Student: The target is the rubrerythrin diiron-binding domain-containing protein from Roseburia: MSRRYADDRFKIWRWNMSQLSEKELSVLNDLLTEEDLLIKKFQMLAEHTEDQEISAKFTEISQKHQGHFNSLYAQLS

The starting nanobody, numbered sequentially along its chain, is: QLQLVESGGGLVQAGGSMRLSCAASRNTDVKLMGWHRQAPGKQRELVAKIVDGETQYADSVKGRFTISRDNTKNTVYLQMNSLKVEDTAVYYCAAQLRWTPSTYWGQGTQVTVSS

All structures and binding effects here are computed predictions, not measurements.

Does the Ser102Asp design hold the target more tightly?

Tutor: Seemingly not; its predicted grip loosens. Ser102, in the binder's CDR3 loop, grazes target Glu22 and Leu25. Aspartate leaves the pose uncertain, perhaps because Glu22 repels it.

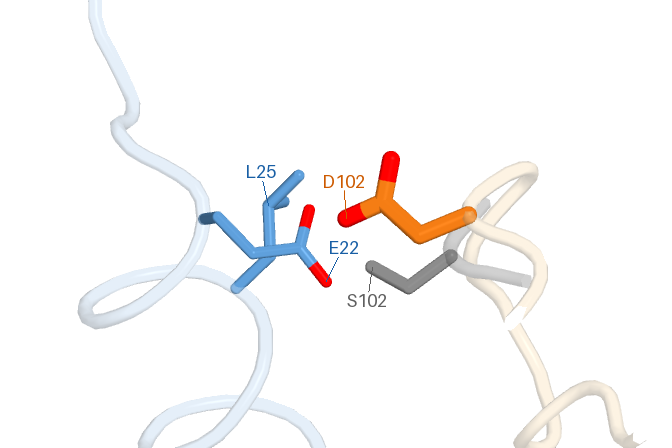
Ser102Asp overlaid on the earlier pose near target Glu22 and Leu25, with the old side chain gray, the new orange and the target blue. Only one of the repeated predictions is pictured each time, with dashes for its possible hydrogen bonds; a bond that most other predictions lack is treated as absent in the text.

Student: What does Leu97Val do to affinity?

Tutor: It reduces predicted affinity. CDR3's Leu97 rests against target Asn29. The shorter valine may not reach as well, and no reliable pose emerges.

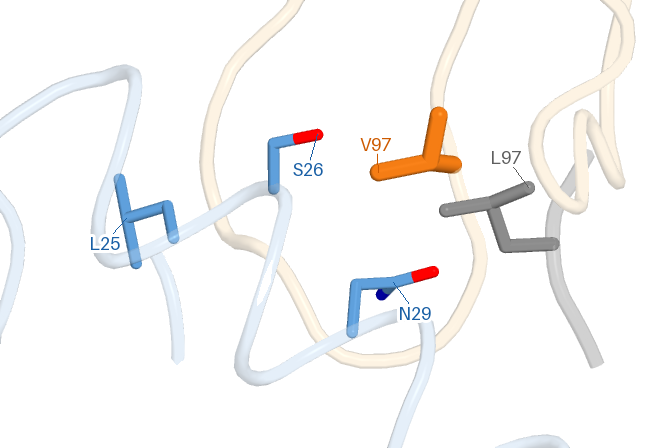
Leu97Val with target Leu25, Ser26 and Asn29.

Student: Does Val30Ile tighten or loosen the complex?

Tutor: It tightens the modelled complex and becomes the baseline, the design that further mutations build on. Neither side chain at this CDR1 position steadily touches the target, so contacts don't explain the gain.

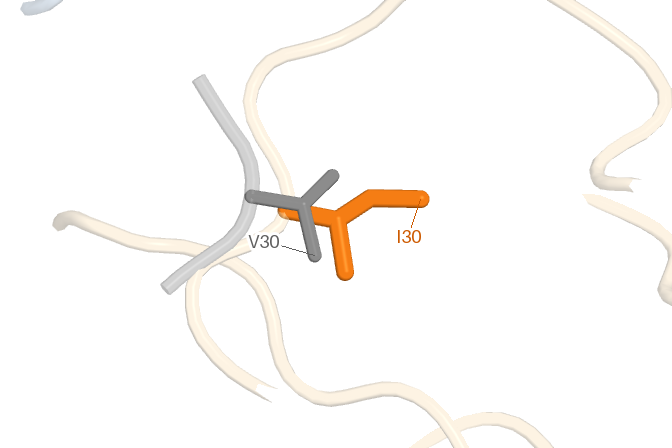
Val30Ile, with no target residue close enough to draw.

Student: Would Leu97Glu/Trp99Asn beat the baseline?

Tutor: Probably not; it is predicted to fall far short, without a dependable pose. CDR3's Trp99 lies against target Asn29, Leu32, Thr33, Asp36 and Phe69, and hydrogen-bonds to Thr33 and, through its backbone, Asn29. Polar replacements for this ring and Leu97 probably sacrifice packing.

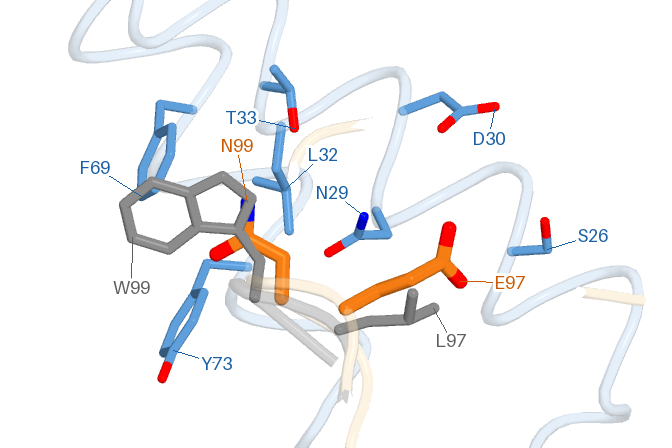
Leu97Glu/Trp99Asn overlaid near target Asn29, Leu32 and Phe69.

Student: Is Trp99Ser/Ser102Leu a better binder than the baseline?

Tutor: No, it is predicted to be far poorer, with uncertain placement. Serine probably cannot fill the tryptophan's space, while leucine adds bulk near target Glu22 and Leu25. Their effects can't be separated.

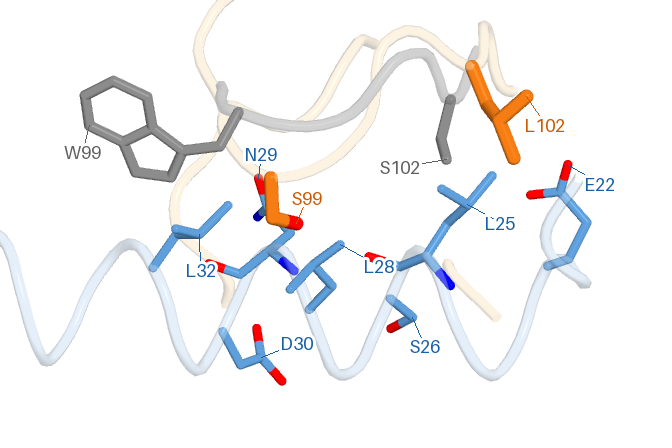
Trp99Ser/Ser102Leu overlaid near target Glu22, Leu25 and Asn29.

Student: How would you describe Thr100Lys's impact on binding?

Tutor: Strongly negative, the model suggests. CDR3's Thr100 nestles among target Leu25, Leu28, Asn29 and Leu76, hydrogen-bonding to Leu25's backbone. A long, charged lysine likely suits this greasy patch badly, and the pose becomes unreliable.

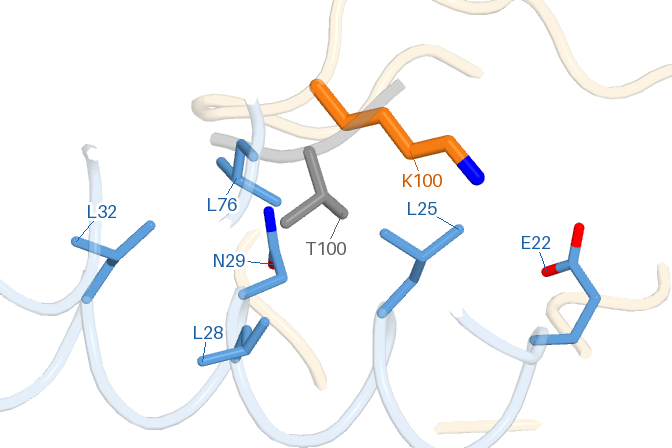
Thr100Lys with target Leu25, Leu28 and Leu76.

Student: Does Arg98Ser/Tyr104Asp hold on more tightly?

Tutor: Seemingly not; its predicted grip loosens greatly, leaving no clear pose. In CDR3, Arg98's backbone hydrogen-bonds to target Asn29, and Tyr104 to target Glu22. Serine could keep a backbone bond, but together the mutations make the loop more negative beside an acidic residue, which may hurt.

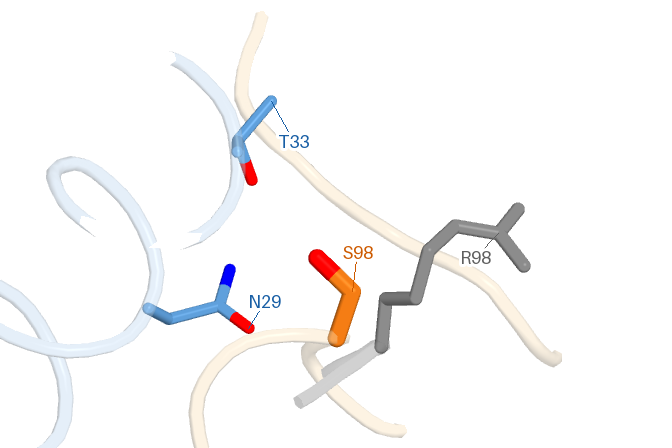
Arg98Ser overlaid near target Asn29 and Thr33.

Student: What does Arg26Ser do to affinity?

Tutor: It sharply reduces predicted affinity. CDR1's Arg26 forms a salt bridge with target Asp30 and a hydrogen bond to target Ser26. Serine lacks that charge and reach, which may be why the pose becomes doubtful.

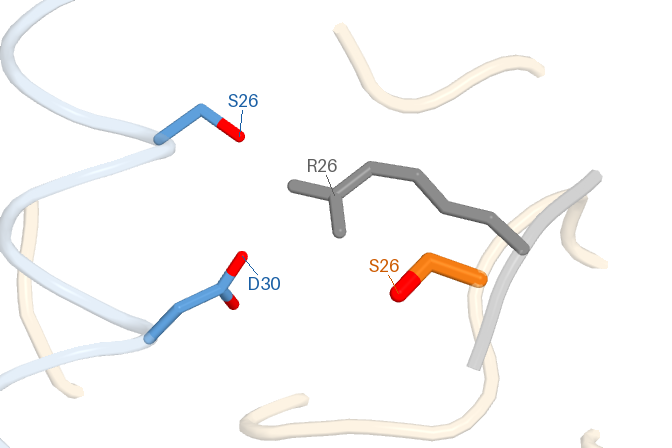
Arg26Ser overlaid near target Ser26 and Asp30.

Student: Does Pro101Ile tighten or loosen the complex?

Tutor: It greatly loosens the modelled complex, leaving placement unresolved. CDR3's Pro101 only brushes target Leu25 and Leu76, so its value may lie in its ring constraining the loop.

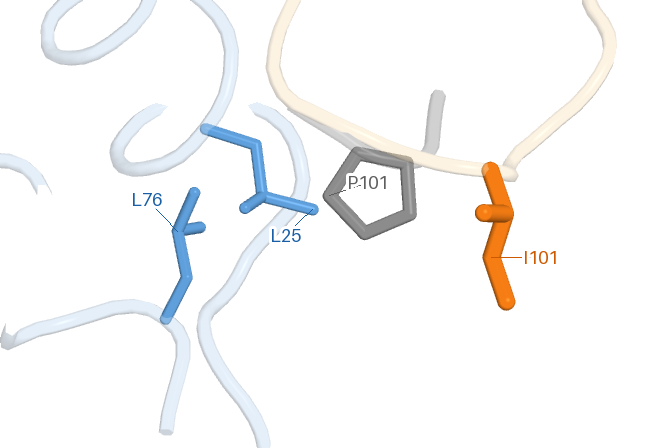
Pro101Ile overlaid near target Leu25 and Leu76.

Student: If built, would Leu97Ala/Trp99Phe beat the baseline?

Tutor: Probably not; it is expected to fall far short, with no convincing pose. Both side chains against target Asn29 shrink, and phenylalanine, though aromatic, lacks tryptophan's hydrogen-bonding ring nitrogen. Either mutation could be responsible.

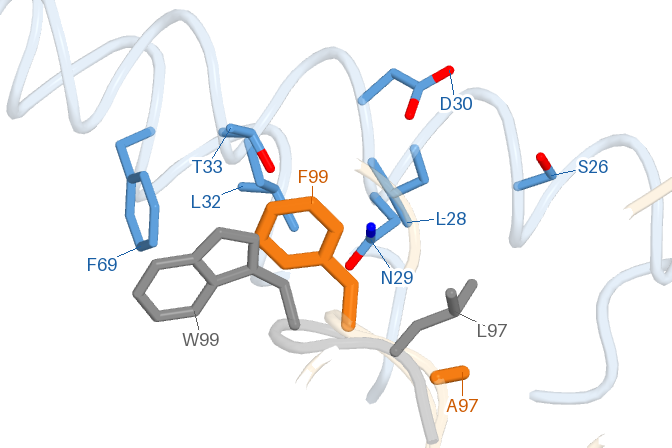
Leu97Ala/Trp99Phe overlaid near target Asn29, Thr33 and Phe69.

Student: Is Asp29Ala a better binder than the baseline?

Tutor: Yes, it is predicted to be better, and joins Val30Ile in the baseline. This CDR1 position keeps its backbone hydrogen bond to target Asn29 and its packing against Thr33, while binder Thr28 gains a hydrogen bond to Asn29. Shedding negative charge near target Asp30 may help.

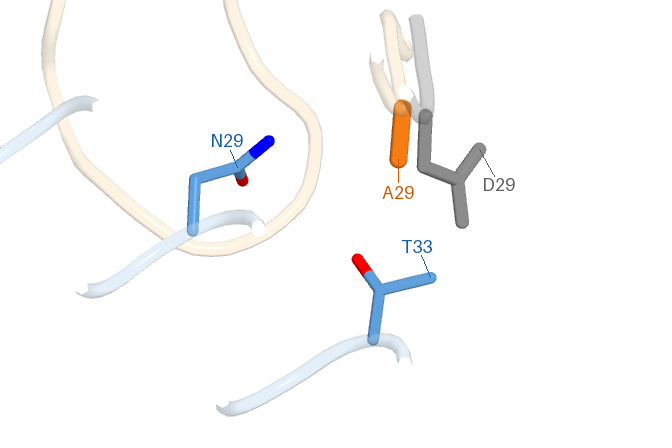
Asp29Ala with target Asn29 and Thr33.

Student: What is Val51Asp's impact on binding?

Tutor: Negligible, by prediction, so the baseline stays. The pose shifts, but neither residue at this CDR2 position makes lasting target contact.

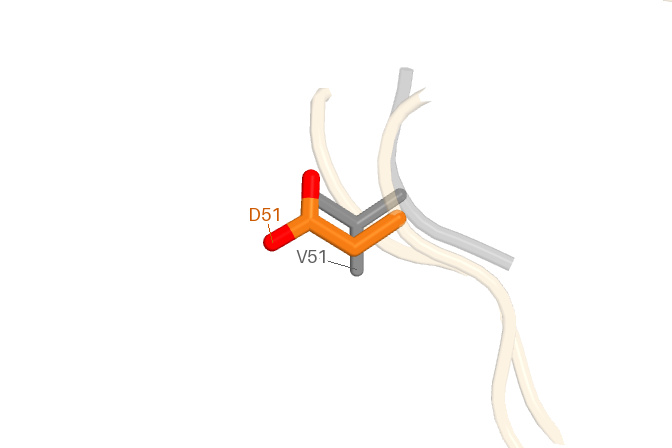
Val51Asp, with no target residue close enough to draw.

Student: Does Trp99Phe/Thr100Leu hold on more tightly?

Tutor: Seemingly not; its computed grip is far looser and its pose uncertain. Phenylalanine offers less surface to target Leu32 and Phe69, while leucine cannot make threonine's side-chain hydrogen bond and may crowd the patch around target Leu25.

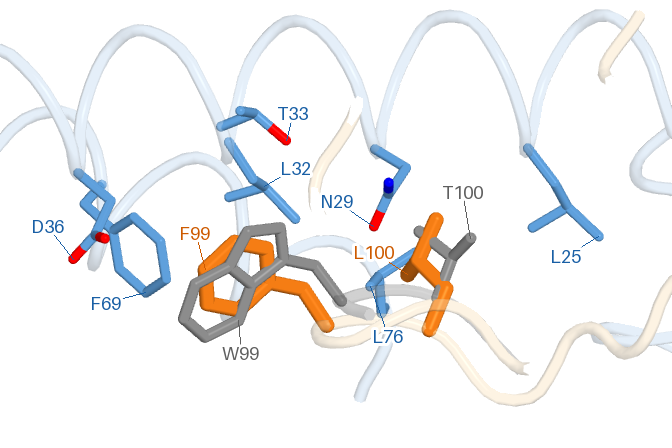
Trp99Phe/Thr100Leu with target Leu25, Leu32 and Phe69.

Student: What does Tyr104Thr do to affinity?

Tutor: It reduces predicted affinity. In this baseline, binder Tyr104 skims target Glu22 and Ser26; the shorter threonine makes no steady contact. Binder Pro101 gains packing against target Leu76, apparently too little to compensate.

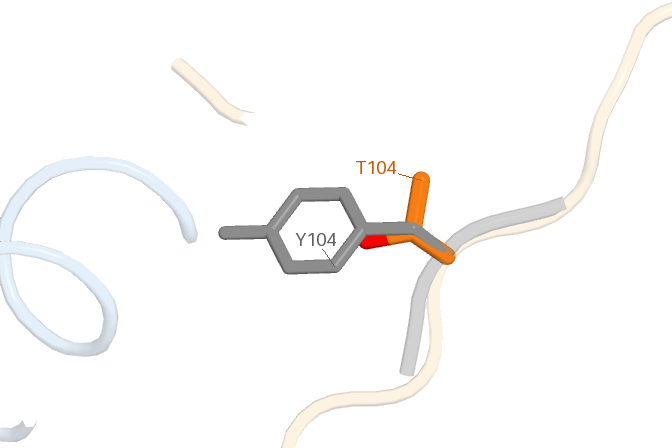
Tyr104Thr, with the old binder laid onto the new pose.

Student: Does Trp99Ser/Pro101Arg tighten or loosen the complex?

Tutor: It loosens the modelled complex greatly, with no trustworthy pose. The broad tryptophan ring disappears, and a flexible, charged arginine replaces the proline that lightly touches target Trp15, Leu25 and Leu76. Packing and loop shape may both suffer.

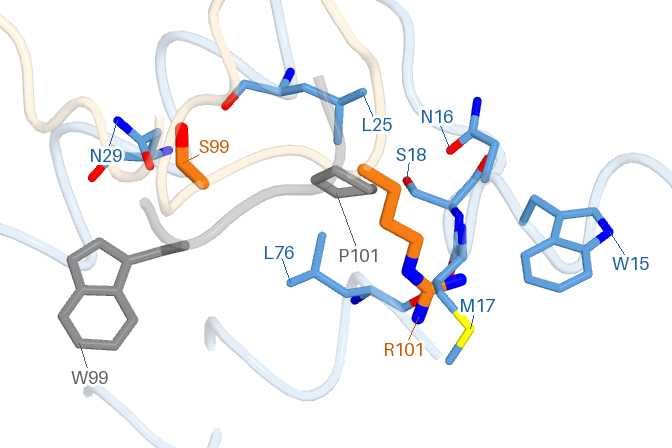
Trp99Ser/Pro101Arg overlaid near target Trp15, Leu25, Asn29 and Leu76.

Student: Would Lys49Tyr/Thr100Val beat the baseline?

Tutor: Most likely, yes, by a wide predicted margin, and both mutations are carried forward. CDR2's Lys49 has no stable target contact, whereas tyrosine leans on target Ile12. Val100 gives up the hydrogen bond to target Leu25 but keeps threonine's shape and packing partners, plausibly suiting those leucines.

The pose also shifts: binder Leu32 now meets target Ile12 and Trp13, and binder His36 meets target Phe10. Neither mutation appears alone, so the credit can't be divided.

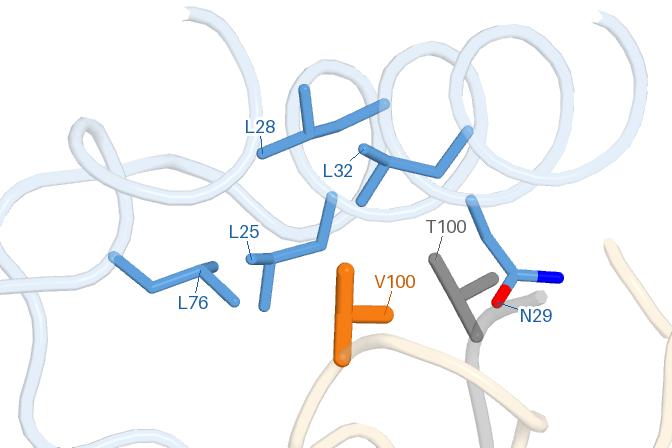
Thr100Val with target Leu25, Leu28, Asn29 and Leu76.

Student: Is Trp99Val/Pro101Asn a better binder than this baseline?

Tutor: No, it is predicted to be far poorer and can't be placed reliably. Binder Pro101 now sits against target Leu76 and shares a backbone-to-backbone hydrogen bond with target Asn16. Asparagine may relax that geometry, while valine probably covers little of the tryptophan's site.

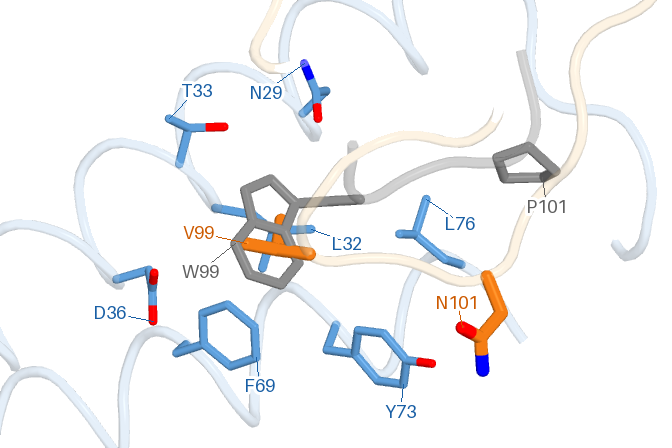
Trp99Val/Pro101Asn with target Asn29, Phe69 and Leu76.

Student: How would you describe the impact of Trp99Thr?

Tutor: Strongly negative for predicted binding, with an unsettled pose. This design isolates position 99: a small polar side chain apparently cannot replace a ring spanning target Asn29, Leu32, Thr33, Asp36 and Phe69.

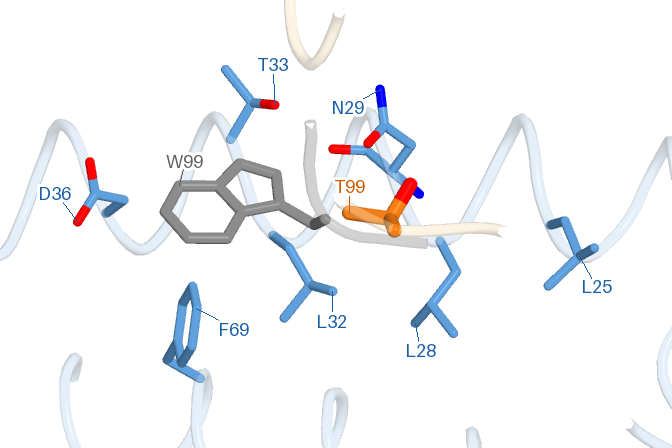
Trp99Thr overlaid near target Leu32, Thr33, Asp36 and Phe69.

Student: Does Gln96Tyr hold on more tightly?

Tutor: Seemingly not; its predicted grip loosens greatly. CDR3's Gln96 lies along target Trp13 and Arg14, hydrogen-bonding to Arg14's backbone. Tyrosine, perhaps too bulky, keeps none of this, and the pose shifts. Binder Arg26 gains a salt bridge to target Glu34 but loses its bond to target Ser26, and binder Thr28 loses its bonds to target Asn29 and Asp30.

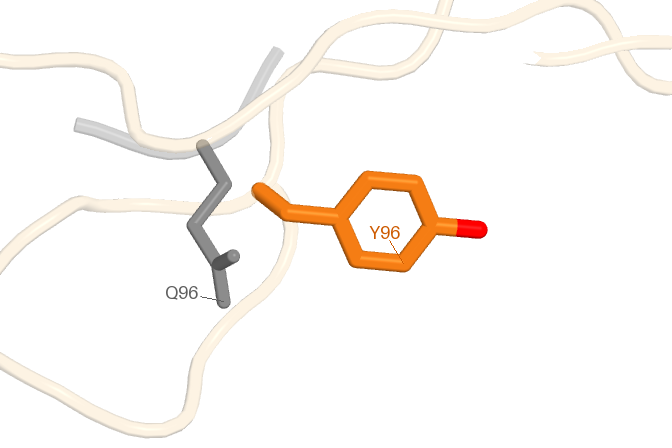
Gln96Tyr, with the old binder laid onto the new pose.

Student: Which design is best overall?

Tutor: Val30Ile/Asp29Ala/Lys49Tyr/Thr100Val has a confidently modelled interface and is predicted to bind far better than the start: QLQLVESGGGLVQAGGSMRLSCAASRNTAIKLMGWHRQAPGKQRELVAYIVDGETQYADSVKGRFTISRDNTKNTVYLQMNSLKVEDTAVYYCAAQLRWVPSTYWGQGTQVTVSS

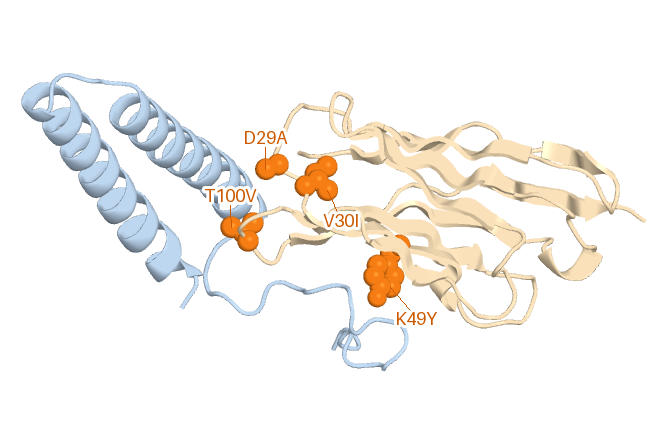
The final complex, with the target pale blue, the binder pale orange and the mutated side chains as orange spheres.

Student: So what does this target want from a binder?

Tutor: Against its helices, the predictions favor a closely fitted CDR3: leucine at 97, tryptophan at 99, compact valine or threonine at 100, and proline at 101, with Ser102 and Tyr104 retained. In CDR1, they favor Arg26 pairing with target Asp30, Thr28 for hydrogen bonds, neutral alanine at 29 and isoleucine at 30.

The target's loop offers a second, largely hydrophobic surface at Phe10, Ile12 and Trp13, covered in the model by binder Leu32, His36, Tyr49 and Trp105, while binder Gln96 and Thr103 hydrogen-bond to target Arg14's backbone.

The predictions argue against shrinking binder residues 26, 97, 99 or 104, replacing Pro101, or introducing tyrosine at 96, lysine at 100 or aspartate at 102.